# Side-chain swaps in a minibinder against a Streptomyces MSMEG_0570 family protein

The binder covers a surface formed by the target's N-terminal segment, a strand and its adjoining loop, and a helix bearing basic residues that leads through an aromatic stretch into another helix. The target is an MSMEG_0570 family nitrogen starvation response protein from Streptomyces.

Target sequence: MPRLEDFMPEMYFHIRWPNGESQRCYSPSTVVEEYFAAGGTYALTDFVDRSRTALGIAGERVKQKFGFYCTGASDQLAQIERTAAAYTGVPGAQVTVEMLTGADGAVR

Starting binder, with 72 residues and three helices: SSEEDAREIRRLFKRALREVKTVEDAKRYMEEIFRLMEEKGFSLYDEDNGDALSSMYHDILKKVKERREAAQ

The two are predicted to dock like this:
């Protein structure tokens, strides 16, 4: 019988904000690997757009099939948007995605 | 698997959210959901089904944390 833990594809993207502070961001899905590269640096608005797309895809897939929304993904996106708002007036603000890790903390 | 089967899984998830109090409760609910998905023919190698399972566990664990903090 397959084990429950074998089917937990959640990931975390570890970012650094323009002020140097780091944050671990949750994703329910490995889709985030298609939108961020480890070591990648992104303009603030590009980072937010990529986050919205990646987190939105996972939530929409679950909603279509099972009829409920992923609150983790939507909460994470809201937090990203709130923090990003602090940098709206900062020319050239960038976010670095330092690494992606799986549910077990292993670097991908 | 079918729309009715998916609704059955959703109902069990919603029941878990209403009733869960401890991490032990969460694990028991997740095993029940996992087995129900298997019984109803939701392939666990389908990315959408894995995402749903992961999402449900995250939300249930978040509810445990919220209730534990509210009880303090």
């Amino acid at each position: 019988m397959p084990r429950l833990e074998d089917f937990m594809p959640e990931m975390y993207f570890h970012i650094r904000w323009p002020n140097g502070e780091s944050q671990r961001c949750y994703s329910p899905s490995t889709v985030v690997e298609e939108y961020f590269a480890a070591g990648g640096t992104y303009a603030l608005t590009d980072f937010v757009d990529r986050s919205r797309t990646a987190l939105g895809i996972a939530g929409e897939r679950v909603k279509q099939k099972f009829g409920f929304y992923c609150t983790g993904a939507s909460d994470q996106l809201a937090q990203i948007e709130r923090t990003a708002a602090a940098y709206t007036g900062v020319p050239g603000a960038q976010v670095t995605v330092e690494m992606l890790t799986g549910a077990d903390g292993a670097v991908r | 698997s079918s729309e009715e089967d998916a609704r059955e899984i959703r109902r069990l998830f919603k029941r878990a959210l209403r009733e869960v109090k401890t991490v032990e409760d969460a694990k028991r609910y997740m095993e029940e959901i996992f087995r129900l998905m298997e019984e109803k023919g939701f392939s666990l190698y389908d990315e959408d089904n894995g995402d749903a399972l992961s999402s449900m566990y995250h939300d249930i664990l978040k509810k445990v944390k919220e209730r534990r903090e509210a009880a303090q």

All structures here, like every gain, loss or lack of change, are computed rather than measured. Each mutant is made from and compared with the current lead, initially the starting binder.

## F13V/A52L

Binder Phe13 in helix 1 rests on target Phe68, and Ala52 in helix 3 on target Val62 and Phe66. The mutant is predicted to bind far worse and is dropped. Both contacts persist, and Leu52 also reaches Phe68. Valine may cover that ring poorly, or leucine may crowd the interface.

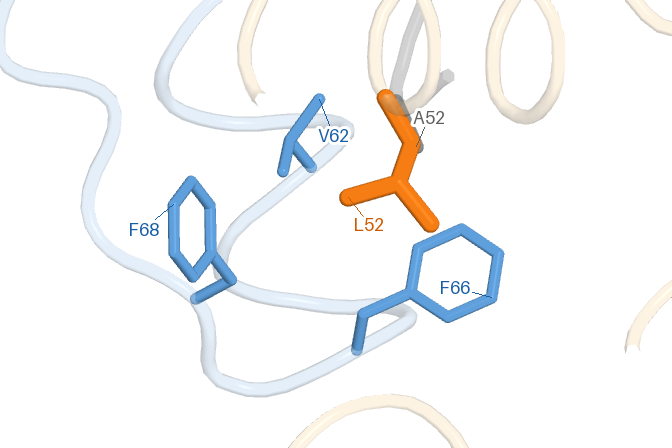
A52L beside target Val62, Phe66 and Phe68, with the old side chain gray, the new one orange and target residues blue. In every panel, a dashed line is a polar contact in that particular model; the text counts only contacts that most of the models share.

## D59Y/K62N

In binder helix 3, Asp59 hydrogen-bonds to target Thr71 and the Thr71 and Gly72 backbone, while Lys62 bonds to Thr71 and pairs with target Asp75. These swaps are predicted to be strongly deleterious. No reliable complex emerges; tyrosine may be too bulky for this polar site.

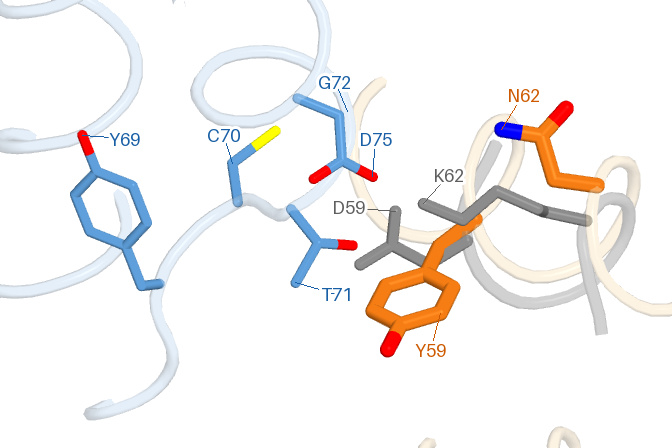
D59Y/K62N near target Thr71, Gly72 and Asp75.

## A6M/E31K

Binder Ala6 in helix 1 contacts target Phe66, and Glu31 in helix 2 grazes target Leu4. By the score, the mutant is inferior. Met6 adds target Lys65 and Lys31 stays peripheral, but binder Leu53 and Ser54 lose packing against the target's N-terminal segment, suggesting a shifted fit.

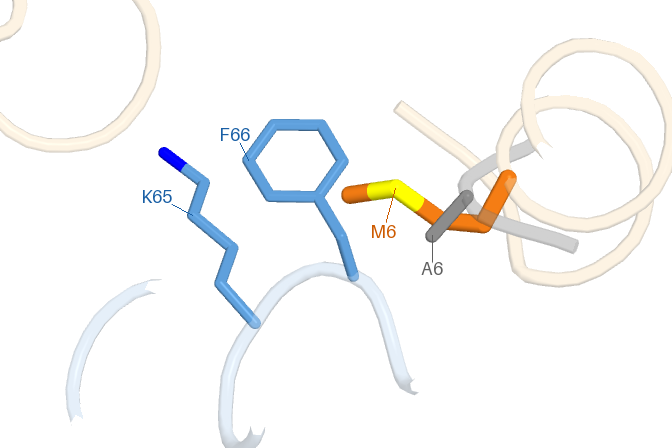
A6M with target Lys65 and Phe66.

## E38V/D46G

Binder Glu38 in helix 2 brushes target Pro2, and Asp46 in the following loop forms a salt bridge with target Lys65. Predicted binding worsens. Neither new residue keeps a stable contact, and binder Met37 leaves target Phe66. Binder Asp48 turns to Lys65 and Asp51 takes over target Arg61, apparently without compensating for the lost charges or a looser loop.

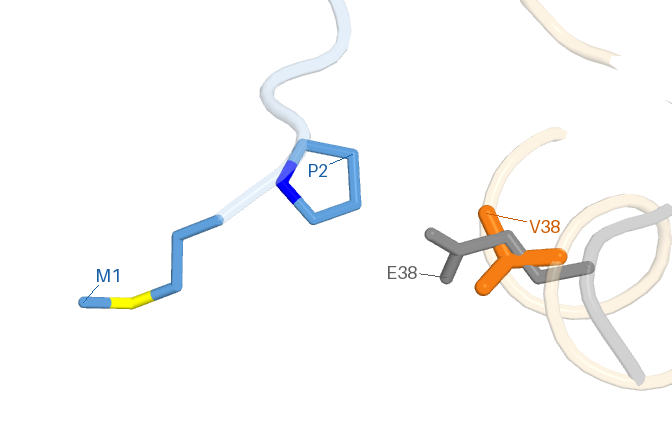
E38V with target Met1 and Pro2.

## R10A/D59Q

Binder Arg10 in helix 1 bonds to the target Phe66 backbone and lies against Gly67 and Phe68; Asp59 engages target Thr71 and Gly72. The pair is predicted to be neutral and is not kept. Ala10 hardly reaches the target, while Gln59 bonds to target Thr71 and the Tyr69 backbone. Both effects may be small, or they may cancel.

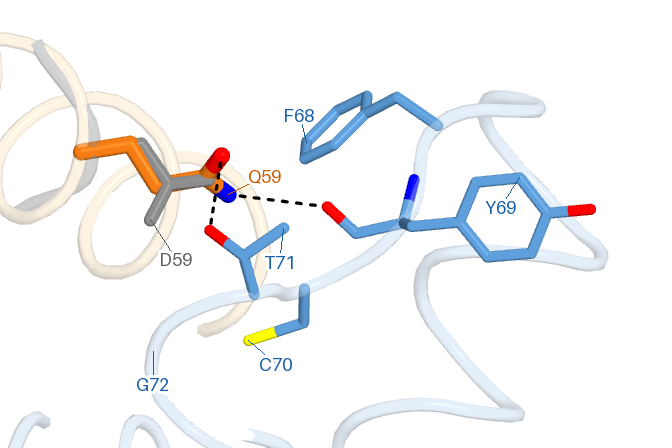
D59Q among target Tyr69, Thr71 and Gly72.

## I9V/K62Q

Binder Ile9 in helix 1 leans on target Phe66, and Lys62 engages target Thr71 and Asp75. The mutant is predicted to bind about equally well. Val9 still meets Phe66, whereas Gln62 disengages, suggesting that the Asp75 salt bridge contributes little here.

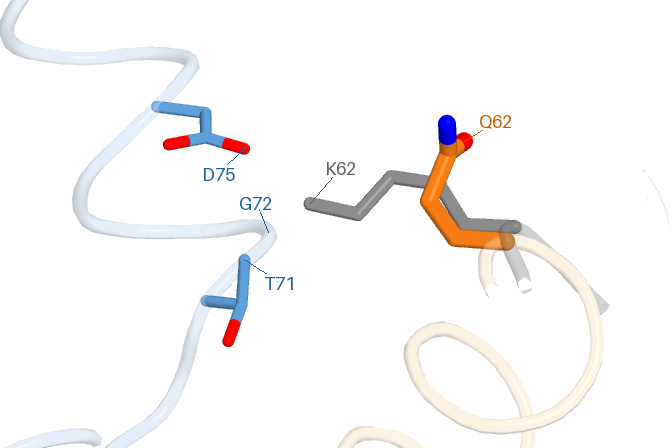
K62Q near target Thr71, Gly72 and Asp75.

## D48S/K62E

Binder Asp48, early in helix 3, touches target Arg61 and Lys65 and pairs with the arginine; Lys62 pairs with target Asp75. The score is essentially unchanged. Ser48 hydrogen-bonds to Lys65, and Glu62 has no lasting partner. Binder Asp51 picks up Arg61, perhaps making Asp48's charge dispensable.

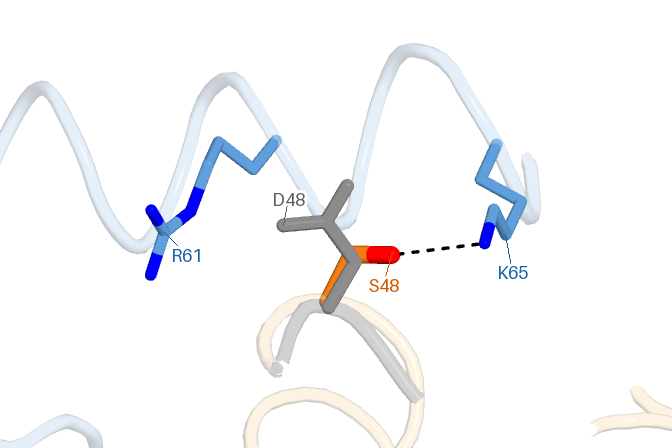
D48S with target Arg61 and Lys65.

## D48E/K62N

The same binder residues, partners of target Arg61 and Asp75, become glutamate and asparagine. The predicted effect is neutral, so the starting binder remains the current lead. Glu48 pairs with target Lys65, binder Asp51 again takes Arg61, and Asn62 loses contact. This charge network seems able to rearrange at little cost.

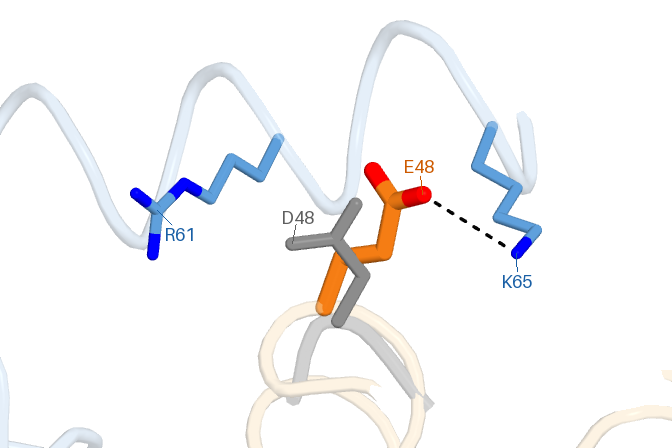
D48E with target Arg61 and Lys65.

## D46E/D59Q

Binder Asp46 pairs with target Lys65, and Asp59 bonds to target Thr71 and Gly72. This mutant is predicted to bind better and becomes the current lead. Glu46 keeps the salt bridge, binder Phe42 now touches Lys65, and binder Asp48 moves its salt bridge there from target Arg61. Gln59 bonds to Thr71 and the target Tyr69 backbone. The longer side chains may reach their partners more comfortably, though neither swap is tested alone.

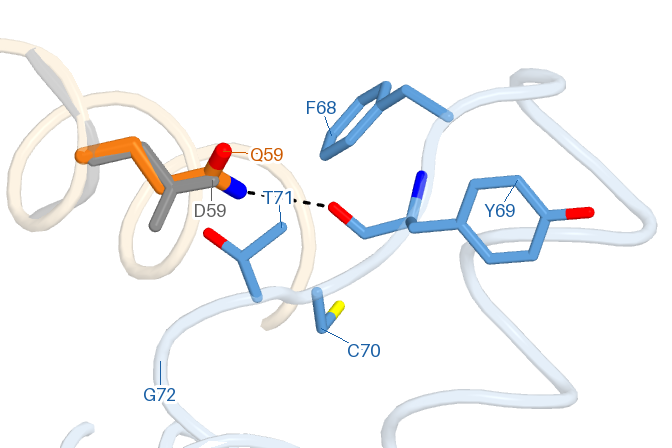
D59Q beside target Tyr69, Cys70 and Thr71.

## F13W/K14R

In binder helix 1, Phe13 sits against target Phe68, which Lys14 only skims. The mutant is far inferior by the score and yields no dependable binding geometry. Since F13V also appears in a large loss, position 13 may need a side chain of phenylalanine's size.

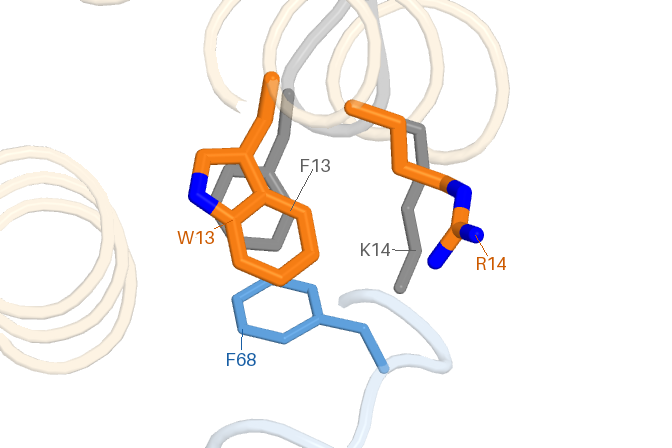
F13W/K14R next to target Phe68.

## F42W/Q59V

Binder loop residue Phe42 covers target Lys65 and Phe66, while Gln59 bonds to target Tyr69 and Thr71. Much worse binding is predicted, and the binder cannot be placed with confidence. Tryptophan may not fit, and valine's side chain cannot form hydrogen bonds; either could be responsible.

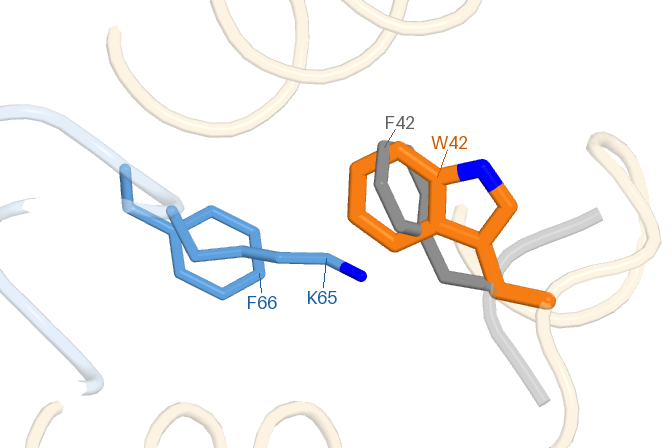
F42W with target Lys65 and Phe66.

## L44S/E46K

In the binder loop, Leu44 contacts target Phe7 and Glu46 pairs with target Lys65. The swaps are predicted to be highly deleterious. Ser44 still touches Phe7, but Lys46 disengages, and contacts elsewhere with target Pro9, Ser29 and Phe66 are lost. Repulsion between the lysines and poorer burial of Phe7 are plausible causes.

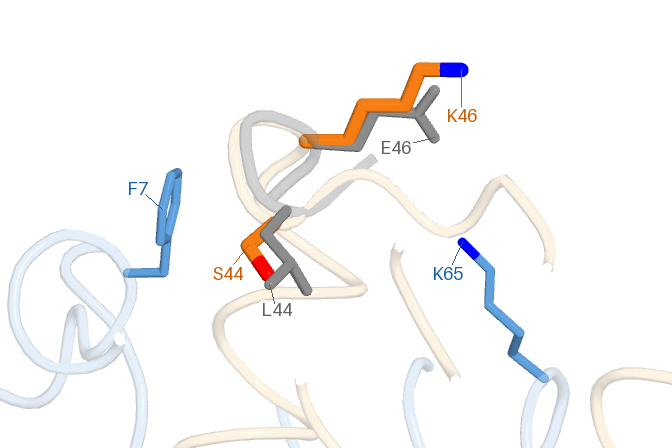
L44S/E46K with target Phe7 and Lys65.

## S55V/H58I

In binder helix 3, Ser55 lightly touches target Tyr26, Phe68 and Cys70, and His58 lies on Tyr26. The mutant is predicted to bind worse. Val55 packs against Phe68 and Cys70, and Ile58 adds target Glu10. However, binder Asp51 loses its hydrogen bond to target Ser29, so the branched side chains may displace the helix.

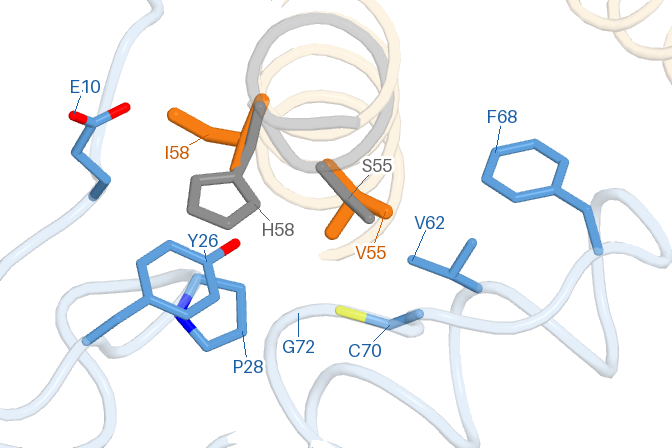
S55V/H58I among target Glu10, Tyr26, Phe68 and Cys70.

## N49V/S55A

Binder Asn49 in helix 3 hydrogen-bonds to target Lys65, and Ser55 grazes target Tyr26, Phe68 and Cys70. Predicted to be neutral, the mutant is not retained. Val49 meets target Phe66, and Ala55 settles against Phe68 and Cys70. The added packing may just balance the lost hydrogen bonding.

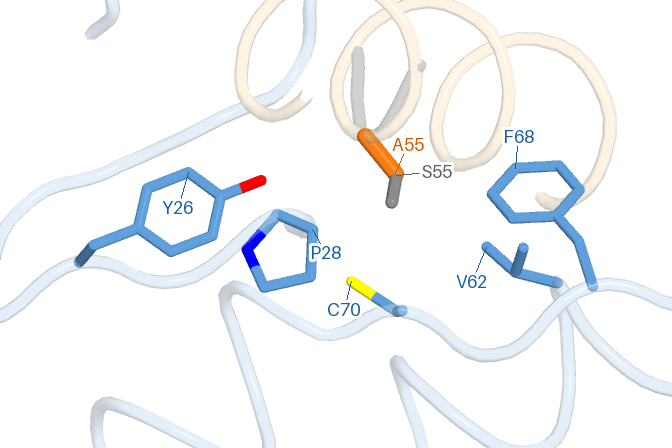
S55A among target Tyr26, Phe68 and Cys70.

## D48S/N49V

Binder Asp48 and Asn49 engage target Lys65 through a salt bridge and a hydrogen bond, respectively. The mutant is superior by the score and becomes the current lead. Ser48 lies against target Arg61 and Lys65, Val49 against target Phe66, and binder Ser54 bonds to the target Pro28 backbone. Extra burial of Phe66 may help, but each swap appears earlier in a neutral pair, so neither earns sole credit.

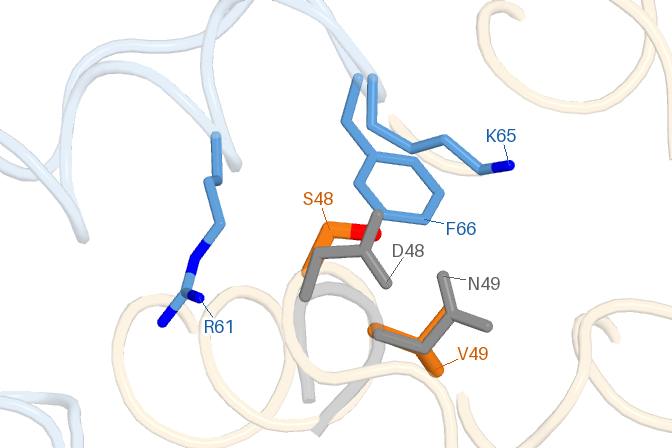
D48S/N49V with target Arg61, Lys65 and Phe66.

## L44V/K62Y

Binder Leu44 rests on target Phe7, and Lys62 pairs with target Asp75. The predicted effect is deleterious. Val44 retains Phe7, while Tyr62 finds no steady partner. Earlier mutants tolerate losing Lys62, so valine's shorter reach or tyrosine's bulk seems a likelier cause than the missing charge.

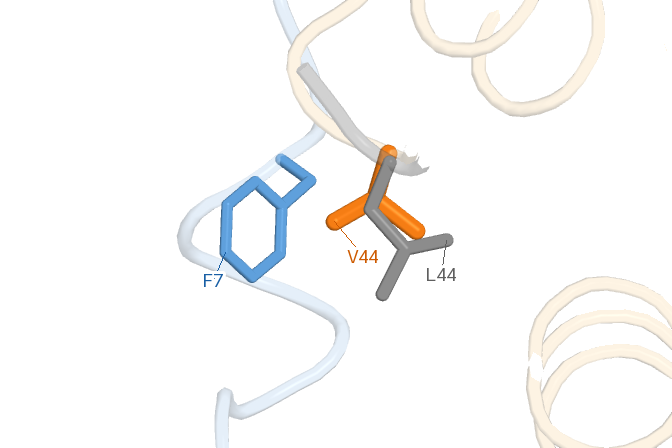
L44V next to target Phe7.

## F42M/A52G

Binder Phe42 covers target Lys65 and Phe66, and Ala52 nestles among target Val62, Phe66 and Phe68. The score marks this mutant as inferior. Met42 keeps only Phe66, Gly52 makes scant contact, and binder Val49 leaves Phe66. Thinner packing around this hydrophobic patch probably explains the decline.

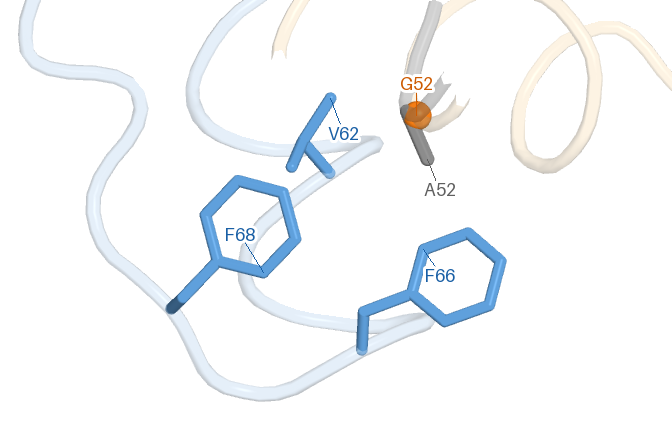
A52G among target Val62, Phe66 and Phe68.

## F42Y/K62Q

These swaps replace binder Phe42, on target Lys65 and Phe66, and Lys62, paired with target Asp75. The mutant is predicted to bind worse. Tyr42 keeps the ring's contacts, Gln62 disengages, and Phe66 trades packing with binder Ile9 for Arg10. As K62Q is tolerated in an earlier pair, the added hydroxyl may be unwelcome.

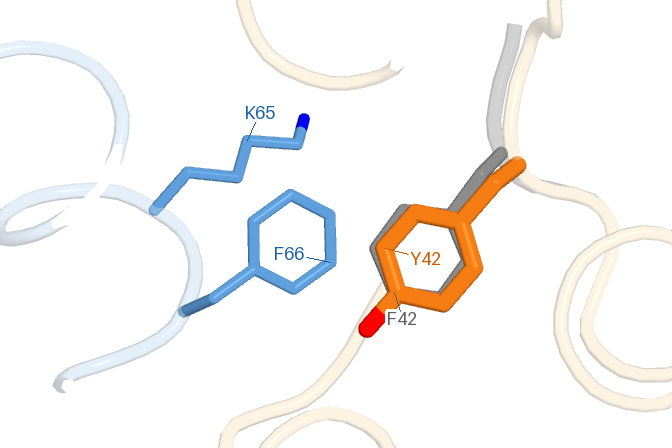
F42Y with target Lys65 and Phe66.

## I9V/E47P

Binder Ile9 touches target Phe66, and Glu47, at the start of helix 3, forms a salt bridge with target Arg61. The swaps are predicted to be beneficial and are kept. Val9 retains Phe66, and Pro47 lies against Arg61 without the salt bridge. The contacts do not explain the gain, although proline often suits a helix's first turn and may stiffen it.

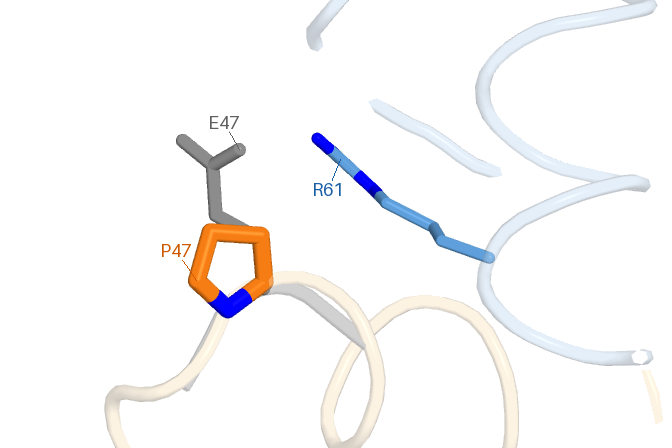
E47P next to target Arg61.

## I9V/D46E/E47P/D48S/N49V/D59Q

The best design carries these six swaps. It is predicted to bind far better than the starting binder, with a confidently modelled interface.

Final sequence: SSEEDAREVRRLFKRALREVKTVEDAKRYMEEIFRLMEEKGFSLYEPSVGDALSSMYHQILKKVKERREAAQ

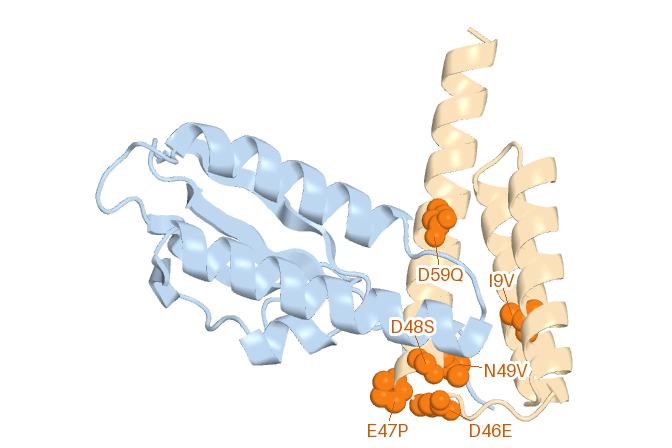
The final complex, with the target pale blue, the binder pale orange and side chains that differ from the start as orange spheres.

## What this target wants from a binder

The predictions favor close-fitting hydrophobic cover of target Phe66 and Phe68, supplied by binder Ala6, Val9, Phe13, Met37, Phe42, Val49, Ala52 and Met56. Binder Phe34, Leu44, Tyr45, Leu53 and Tyr57 similarly cover the target's N-terminal segment.

Around this core, they favor an acid at binder position 46 for target Lys65, Asp51 for target Ser29 and Arg61, and a hydrogen-bonding side chain such as glutamine at 59 for target Tyr69 and Thr71. Not every salt bridge appears necessary: proline and serine suit binder positions 47 and 48, and Lys62 is replaceable in some pairings.

Because all swaps are tested in pairs, individual preferences remain inferences. With that caveat, the predictions disfavor resizing binder Phe13 or Ala52, replacing Phe42, shortening Leu44, removing or reversing the charge at 46, placing branched residues at both 55 and 58, and putting tyrosine or valine at 59.